# Editing an antibody against a Micromonospora NO VEIN domain-containing protein

The surface covered by this antibody Fv lay on a NO VEIN domain-containing protein from Micromonospora. It comprised a helix rich in acidic and basic side chains and, beside it, strands and a loop bearing a phenylalanine. Every structure here was computed, and every change in binding was a prediction rather than a measurement.

Target sequence: MDPARRRKVEDAAQDRLMAYFRDRGWIVRDVRFGNPYDAIATKNGRTLWLEAKGTETKGAAVIVSRREVQWAREHVGDCVLGILSDVVFAPDGEVDPASGKFRVFTWNPDGGALSARDFDFTPAENDRQD

Starting antibody: VH: EVKLVESGGGLVKPGGSLKLSCAASGFDLSYYWMSWVRQTPEKRLEWVVSIRTTGRKEYLDSVKGRFTVSRDNARNILYLQMTSLRSEDTAMYFCARLPYYKHDEPEDESVWGAGTSVTVSS VL: DVLMTQTPLSLPVSLGDQASISCRSSQTDLEGGIIGVVDWFLQKPGQSPKLLIYKISNRFSGVPDRFSGSGSGTDFTLKISRVEAEDLGVYYCFQETFGSMTFGGGTKLEIK

Backbone model:
């Protein structure tokens, strides 16, 4: 996917998830840069960590990072995953704001299925052959 | 060549209004977060506002309600409408494409214009 | 809002010296030390700011390896191992956390 097109889909998903919580009385801050979550929602002393995933596909599965999984495992019950799937672009190149199927989940990595995508490998010194 | 060119600055009295323009070339500004950043006479940089790809806007608290960012995607121009101007709004105003950090890969280069000067004085 | 405090405000050096600029944020996130993104910009005289270091320690394309960034928690540092004449100007740290964007006050690097 074109990085610029990906940015539009990501922003659409973020906006939808933040609006979902703002409409329900939460104060929501976008903190997606450099954090293992995309937004923080606060209400009545409660804090939720929000993760937004956007896709032009059906979104049967989404890509999550190791840091995002770790954060959710450390904050069980306080993390939310929002998925905006079936995102459609209008002819003018903008995301159709009425497009997409929005679903909200408790973000619980251990309640679903995780599949590895990549590995870091550190060779044992005993295997060195030079 | 990726380029941003600001215009519309000038001298205004307190309480006055100005509209700044920023013409983008070499890229489509609708795909990026675009910002206005100002530099005070004391050489402090201050972020003023950003507009995101969806049109969502975020403002510095001290300008909220007085400044409005907008864009014309067809003409590839970013605007800053300033009203109720105060002496502390005196600055060089830069149009900027600031870095985007959602992904592991290096993001696009940050891009700044040369700025347009705004002086608010009686 | 997160305040970024930069020191020193003015840094006179001789060419070839090492220079060190500090930036401290007024806040961490609630979990004790993750601040979103800290970048470093250089504004040379008569020019607009240009990105030097992104995400604390990554040199932007074309930036000489004499520039290095480091830091964690609330404390961040930019170092120049051997100052050259083209390094003169004003350096700014920059962060985005909690929906706000904040520049440090600037450090003017100048020749003695």
């Amino acid at each position: 996917m074109d990085p610029a097109r990906r940015r539009k889909v990501e922003d659409a998903a973020q906006d939808r998830l933040m609006a979902y919580f703002r409409d329900r009385g939460w104060i929501v801050r976008d903190v997606r840069f450099g954090n293992p979550y995309d937004a923080i929602a606060t209400k009545n002393g409660r804090t939720l960590w929000l993760e937004a995933k956007g896709t032009e596909t059906k979104g049967a599965a989404v890509i999550v990072s190791r840091r995002e999984v770790q954060w959710a495992r450390e904050h069980v019950g306080d993390c939310v995953l929002g998925i905006l799937s079936d995102v459609v672009f209008a002819p003018d190149g903008e995301v159709d704001p009425a497009s997409g199927k929005f679903r909200v989940f408790t973000w619980n990595p251990d309640g679903g299925a995780l599949s590895a995508r990549d590995f870091d490998f550190t060779p044992a010194e005993n295997d060195r052959q030079d | 060549e990726v380029k941003l060119v600001e215009s519309g600055g000038g001298l205004v009295k307190p309480g006055g209004s100005l509209k700044l323009s920023c013409a983008a070339s070499g890229f489509d500004l609708s795909y990026y977060w675009m910002s206005w950043v100002r530099q005070t006479p004391e050489k402090r940089l201050e972020w003023v506002v950003s507009i995101r790809t969806t049109g969502r806007k975020e403002y510095l608290d001290s300008v909220k309600g007085r400044f409005t960012v907008s864009r014309d995607n067809a003409r590839n121009i970013l605007y800053l409408q300033m009203t109720s101007l105060r002496s502390e709004d005196t600055a060089m105003y830069f149009c900027a494409r600031l870095p985007y950090y959602k992904h592991d890969e290096p993001e696009d280069e940050s891009v700044w214009g040369a700025g347009t000067s705004v002086t608010v004085s009686s | 809002d997160v305040l970024m405090t930069q020191t020193p405000l003015s840094l006179p050096v001789s060419l070839g010296d090492q220079a060190s600029i500090s930036c401290r944020s007024s806040q961490t996130d609630l979990e004790g030390g993750i601040i979103g993104v800290v970048d470093w910009f250089l504004q040379k005289p008569g020019q607009s700011p240009k990105l030097l270091i992104y995400k604390i320690s990554n040199r932007f394309s074309g930036v000489p390896d004499r520039f290095s960034g480091s830091g964690s928690g609330t404390d961040f540092t930019l170092k120049i191992s051997r100052v050259e004449a083209e390094d003169l100007g004003v350096y700014y740290c920059f962060q985005e956390t909690f929906g706000s964007m904040t520049f440090g006050g600037g450090t003017k690097l100048e020749i003695k």

Residues were numbered sequentially along each chain, without an antibody numbering scheme. In the starting model, the heavy-chain loops met the target helix from A4 to D15, the light chain reached target R29, D30 and I40, and both chains gathered around target F33. Each mutant was compared with its parent, the best design at that point.

## Heavy-chain T54H+Y100R

Heavy-chain T54H+Y100R gave a large predicted loss. In the parent, T54 in CDR-H2 lay against target D11, A12 and D15 and hydrogen-bonded to D15. Y100 in CDR-H3 rested on target R7 and F33, with hydrogen bonds to E10 and R32. The mutant could not be placed reliably, so its contacts were unknown, and neither edit could be blamed alone.

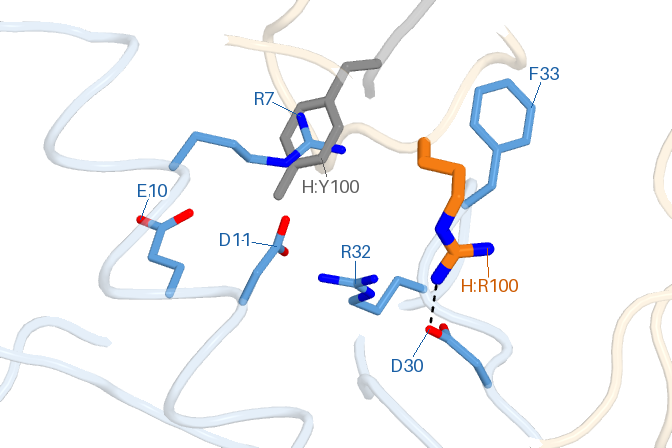
Heavy-chain Y100R near target R7, E10, R32 and F33, with the old side chain gray, the new one orange and target residues blue. Dashes in these pictures mark polar contacts in a single prediction; the description keeps to bonds found in a majority of the models.

## Heavy-chain T54K + light-chain G99R

A large predicted loss followed heavy-chain T54K + light-chain G99R. G99 in CDR-L3 had formed a backbone-to-backbone hydrogen bond with target D30, while T54 had fitted against the helix. Both edits put long, positive side chains where small residues approached the target. Crowding was a plausible cause, but no dependable model of the complex emerged to show it.

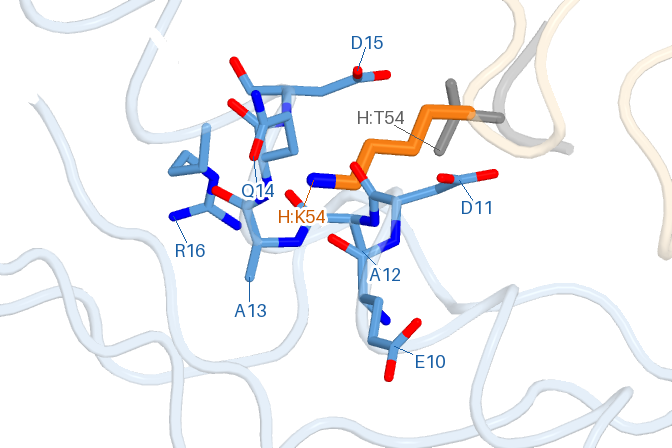
Heavy-chain T54K in superimposed models, beside target D11, A12 and D15.

## Light-chain G32L+E96V

Light-chain G32L+E96V produced a predicted gain and became the parent. G32 in CDR-L1 had made no lasting contact, whereas leucine lay against target I40 and T47, with backbone hydrogen bonds to Y37 and W49. Nearby, light-chain D29 gained a salt bridge to target R29, and light-chain I34 a backbone hydrogen bond to target Y37.

In CDR-L3, valine kept the contact that E96 had made with target F33, offering the ring a nonpolar neighbor in place of a charged one. Either edit, or both, could have supplied the gain.

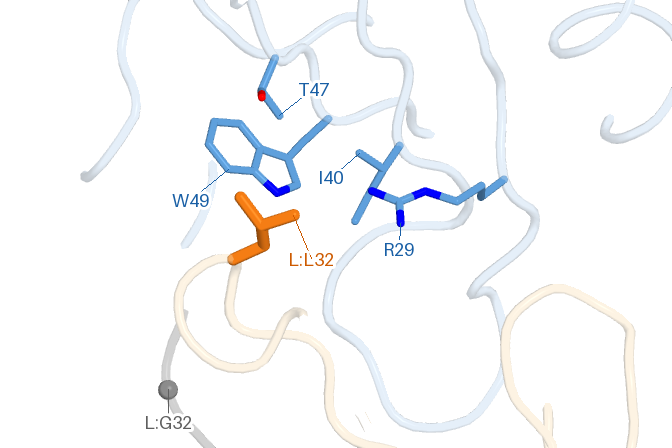
Light-chain G32L in superimposed models, with target R29, I40, T47 and W49.

## Heavy-chain T54D

Heavy-chain T54D caused a large predicted loss. Threonine had touched target D11 and D15 and hydrogen-bonded to the latter; the mutant had no trustworthy placement. Aspartate is similar in size but negative, so repulsion from these two acids was a reasonable inference. A neutral hydroxyl can sit beside carboxylates without that cost.

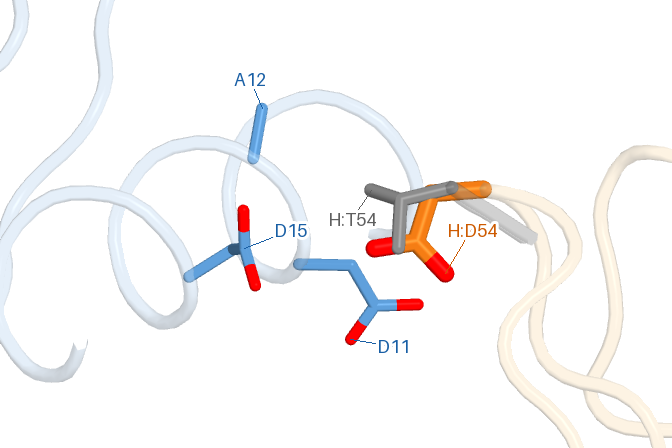
Heavy-chain T54D beside target D11, A12 and D15.

## Heavy-chain Y100M + light-chain F98Y

For heavy-chain Y100M + light-chain F98Y, the predicted loss was large. Methionine retained the contact with target F33 but gave up tyrosine's packing against R7 and hydrogen bond to E10. Heavy-chain W33 and T53 also lost contacts with target D11. Light-chain Y98 preserved phenylalanine's contacts with target R29, D30 and V31. Suspicion therefore fell on Y100M, although it was not tested alone.

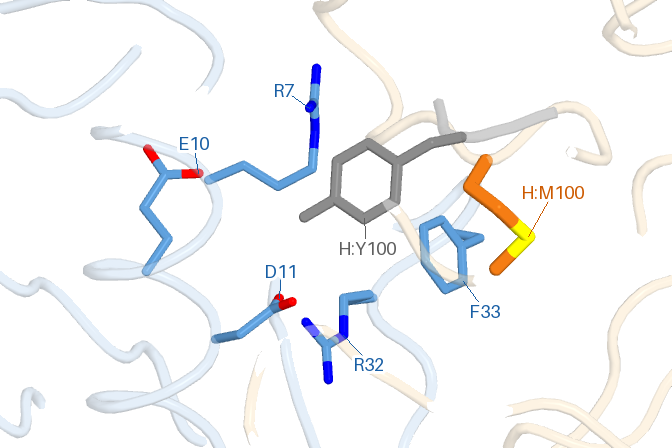
Heavy-chain Y100M among target R7, E10, D11, R32 and F33.

## Heavy-chain Y31D+T54K

Heavy-chain Y31D+T54K led to a large predicted loss. Y31 in CDR-H1 had spread across target A4, R5 and K8, with a backbone hydrogen bond to R7. The edits removed both that broad ring and the threonine bonded to target D15, altering two footholds on one helix. The mutant's position was too uncertain to reveal new contacts.

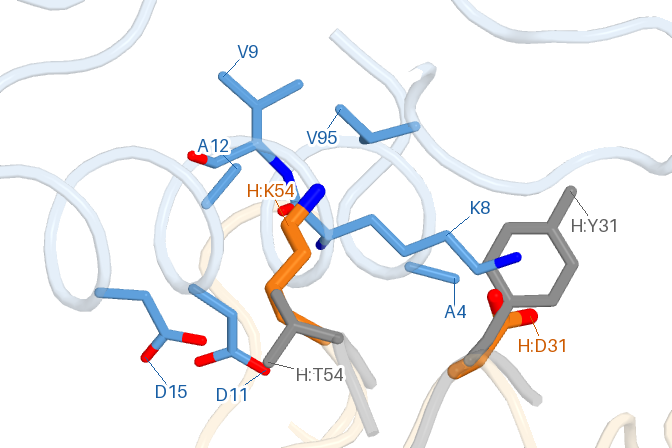
Heavy-chain Y31D+T54K in superimposed models, with target A4, K8, D11 and D15.

## Heavy-chain Y100R

On its own, heavy-chain Y100R brought a large predicted loss. Arginine still lay against target R7 and F33 and formed salt bridges with E10 and D11, but its charge came close to target R7 and R32. Heavy-chain Y31, W33 and T53 each lost packing on the helix. Repulsion and disturbed neighbors apparently outweighed the new bridges, a hazard of placing a charge in a patch that carries both signs.

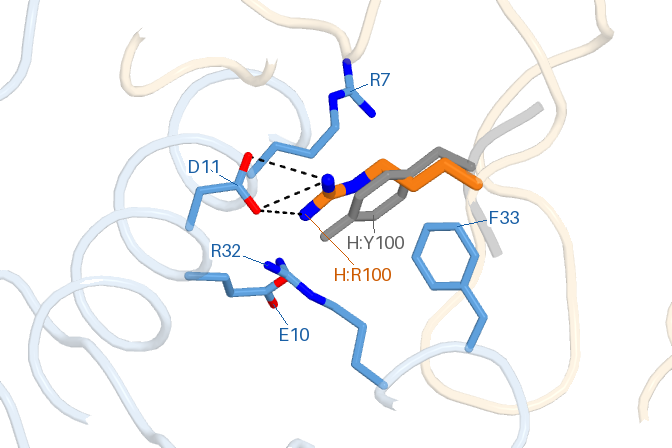
Heavy-chain Y100R with target R7, E10, D11, R32 and F33.

## Heavy-chain Y100M+Y101G

The mutant carrying heavy-chain Y100M+Y101G showed a large predicted loss. Methionine again kept target F33 while losing R7 and E10, and heavy-chain W33 and T53 again lost contacts with target D11. Position 101 only grazed F33, before and after. New contacts from heavy-chain H103 to target G34 and R67 evidently did not make up for removing both rings.

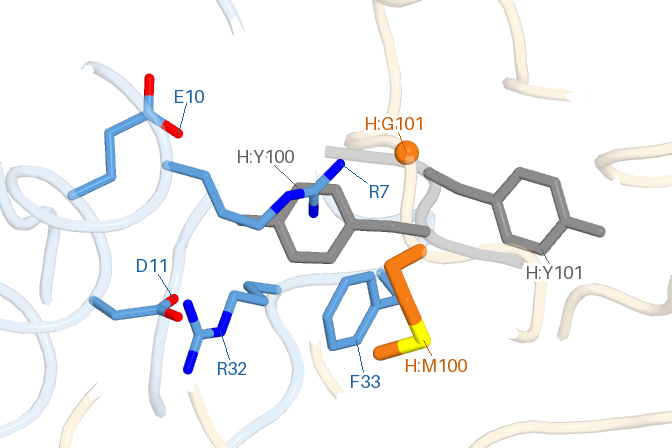
Heavy-chain Y100M+Y101G near target R7, E10, D11 and F33.

## Heavy-chain R52S+Y100R

Heavy-chain R52S+Y100R gave a predicted loss, though a milder one than Y100R alone. R100 bridged to target D11 and remained near target R32. In CDR-H2, R52 had paired with target D30 while also lying close to R32; serine merely brushed D11. Heavy-chain R56 now formed salt bridges with target D15 and D30, although it too approached R32. The comparison suggested that shortening residue 52 offset part of the cost of R100.

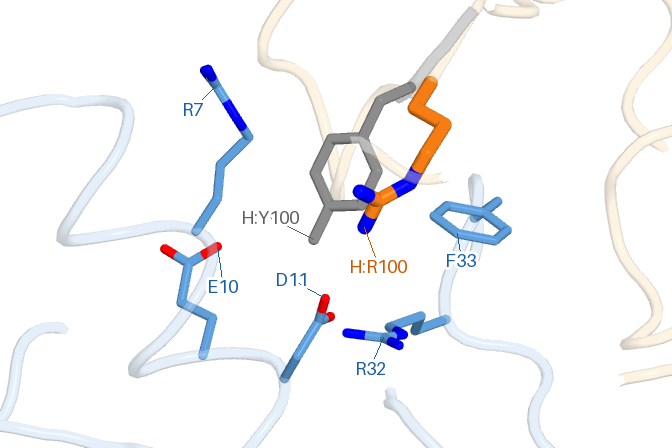
Heavy-chain Y100R beside target R7, D11, R32 and F33.

## Light-chain L32F

Light-chain L32F left predicted binding essentially unchanged, and the parent was retained. Phenylalanine preserved the backbone hydrogen bonds to target Y37 and W49 and the packing against I40 and T47. It also reached target T42, while heavy-chain K102 lost contact with target R32. Either hydrophobic side chain seemed to suit this site, with no clear reward for extra bulk.

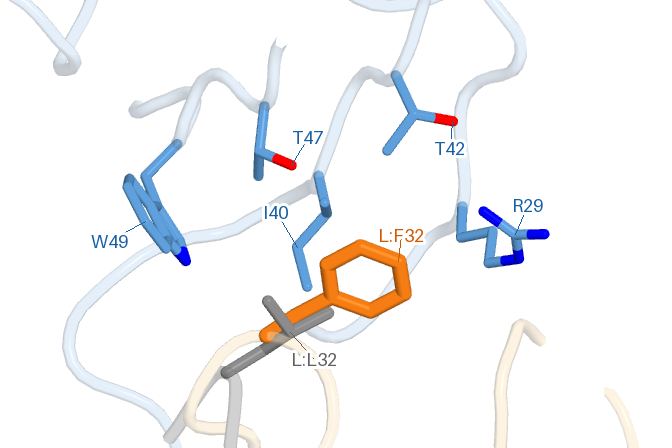
Light-chain L32F with target I40, T42, T47 and W49.

## Heavy-chain Y31K

A large predicted loss came with heavy-chain Y31K. Tyrosine had covered target A4, R5 and K8, and no reliable arrangement was found for the mutant. A flat ring can rest on the hydrocarbon portions of basic side chains. Losing that surface probably mattered, and lysine may have added repulsion from R5 and K8.

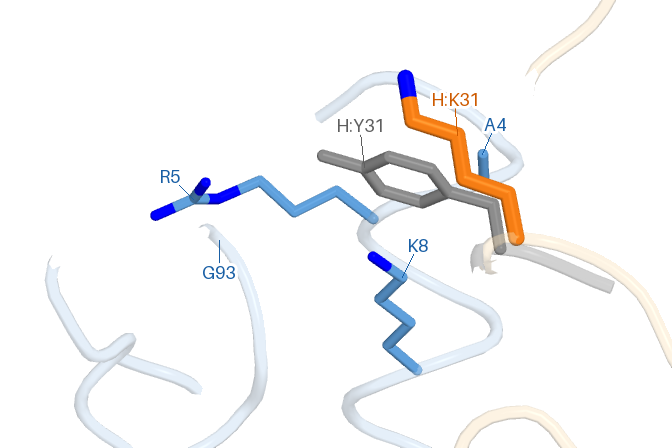
Heavy-chain Y31K near target A4, R5, K8 and G93.

## Heavy-chain Y32H+Y100R

Heavy-chain Y32H+Y100R resulted in a large predicted loss. Histidine replaced the packing of Y32 against target R7 with a hydrogen bond. R100 bridged to target D11 but again sat near R7 and R32, and heavy-chain Y31, W33 and T53 lost helix contacts. The pattern resembled Y100R alone, leaving the effect of Y32H unresolved.

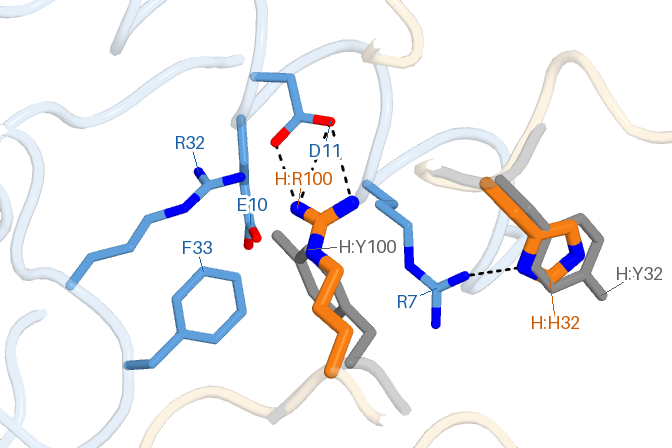
Heavy-chain Y32H+Y100R with target R7, E10, D11, R32 and F33.

## Heavy-chain Y31D+Y101G

With heavy-chain Y31D+Y101G, there was a large predicted loss. Aspartate kept the contacts with target A4 and R7 and formed a salt bridge to K8, but lacked tyrosine's packing against R5 and K8. Position 101 stayed in marginal contact with target F33. Elsewhere, heavy-chain Y100 exchanged its hydrogen bond to target E10 for one to R7, and heavy-chain W33 and T53 lost contacts with target D11. These shifts could not be assigned to either edit.

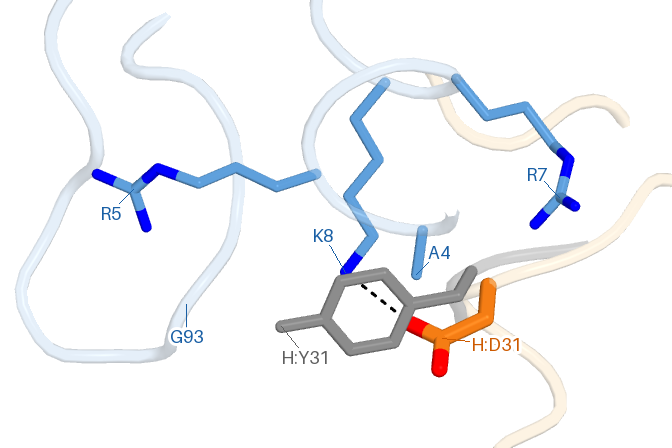
Heavy-chain Y31D beside target A4, R5, R7 and K8.

## Heavy-chain R52T

Heavy-chain R52T yielded a predicted gain and was carried forward. Threonine only skimmed target D11, giving up arginine's salt bridge to D30 along with its proximity to R32. Heavy-chain R56 gained a salt bridge to target D15, packed against M18 and D30, and no longer lay near the positive target R22. As with serine at position 52, the benefit seemed indirect: a smaller, neutral residue may have eased repulsion and let R56 settle more favorably.

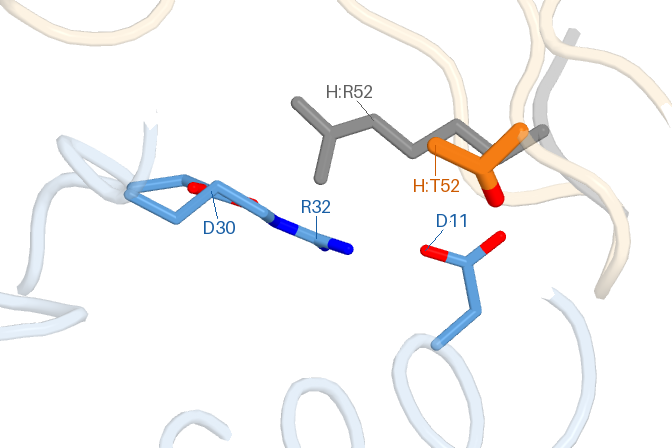
Heavy-chain R52T with target D11, D30 and R32.

## Heavy-chain Y101G

The single edit heavy-chain Y101G incurred a large predicted loss. In this parent, Y101 rested against target F33, whereas glycine scarcely reached F33 and G34. Heavy-chain Y100 lost its hydrogen bond to target E10, and heavy-chain E105 came near that same acid. Because glycine makes a backbone more flexible, the tyrosine may have helped shape CDR-H3, even in the earlier parent where its direct contact was slight.

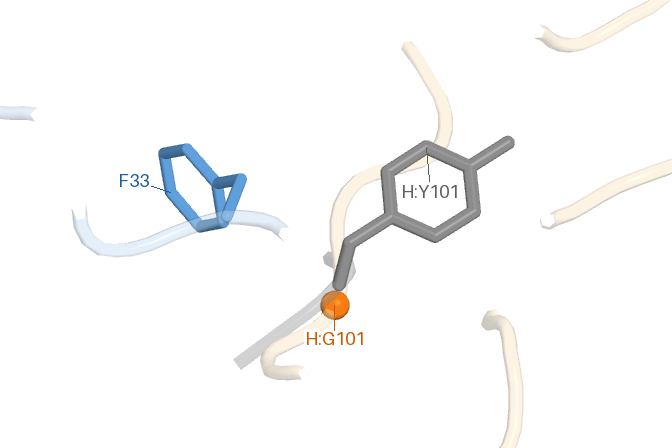
Heavy-chain Y101G beside target F33.

## Heavy-chain T54H+H103L

Heavy-chain T54H+H103L registered a large predicted loss. T54 had hydrogen-bonded to target D15, while H103 had lain against target R6 and E10 and hydrogen-bonded to E10. Leucine's side chain cannot form such a bond, and histidine may have been too bulky at position 54. Without a credible placement of the mutant, both explanations remained tentative.

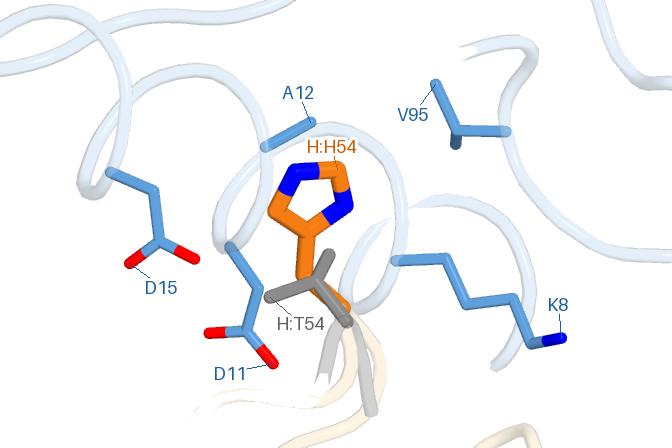
Heavy-chain T54H near target K8, D11, A12 and D15.

## Heavy-chain Y100W

A large predicted loss accompanied heavy-chain Y100W. Tryptophan maintained the packing against target R7 and F33 but lost the hydrogen bonds to E10 and R32, and heavy-chain W33 no longer packed against target D11. An aromatic ring alone thus appeared insufficient; the site probably depended on tyrosine's size and hydroxyl as well.

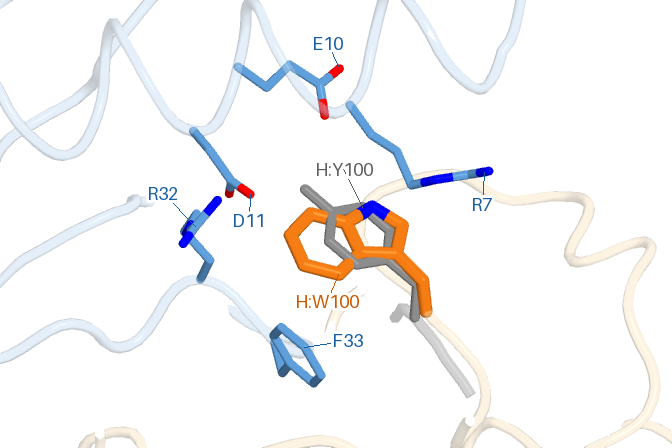
Heavy-chain Y100W among target R7, E10, D11, R32 and F33.

## The final design and what the target favored

The best design combined light-chain G32L+E96V with heavy-chain R52T. It showed a large predicted gain over the starting antibody, and its interface was modelled with confidence.

Final antibody: VH: EVKLVESGGGLVKPGGSLKLSCAASGFDLSYYWMSWVRQTPEKRLEWVVSITTTGRKEYLDSVKGRFTVSRDNARNILYLQMTSLRSEDTAMYFCARLPYYKHDEPEDESVWGAGTSVTVSS VL: DVLMTQTPLSLPVSLGDQASISCRSSQTDLELGIIGVVDWFLQKPGQSPKLLIYKISNRFSGVPDRFSGSGSGTDFTLKISRVEAEDLGVYYCFQVTFGSMTFGGGTKLEIK

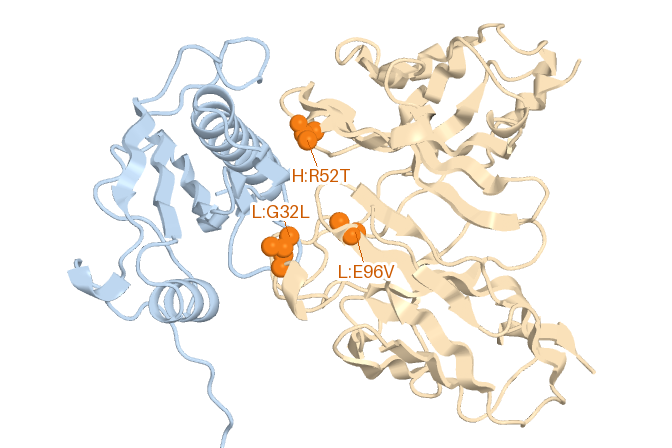
The whole final complex, with the target pale blue, the antibody pale orange and side chains that differ from the start as orange spheres.

Along the target helix, the predictions favored keeping neutral side chains that packed and hydrogen-bonded. These were heavy-chain Y31 against target A4 and K8, heavy-chain W33 and T53 at target D11, and the small heavy-chain T54 at target D15. In CDR-H3, they favored tyrosine at position 100, linking target R7, E10, R32 and F33, and tyrosine over glycine at 101. Heavy-chain K102 and H103 added contacts with target D38 and E10, respectively, although their individual worth was not established.

The predicted gains came around this core. They favored a small, neutral residue at heavy-chain 52, with heavy-chain R56 pairing with target D15 and D30. They also favored leucine or phenylalanine at light-chain 32 against target I40, together with valine at light-chain 96 beside target F33.

The changes to avoid, by these predictions, were charge at heavy-chain 31, 54 or 100, methionine or tryptophan at 100, glycine at 101, and probably bulk at 54. On this surface of mixed charge, a new salt bridge was a poor guide to predicted binding unless the surrounding packing and hydrogen bonds survived.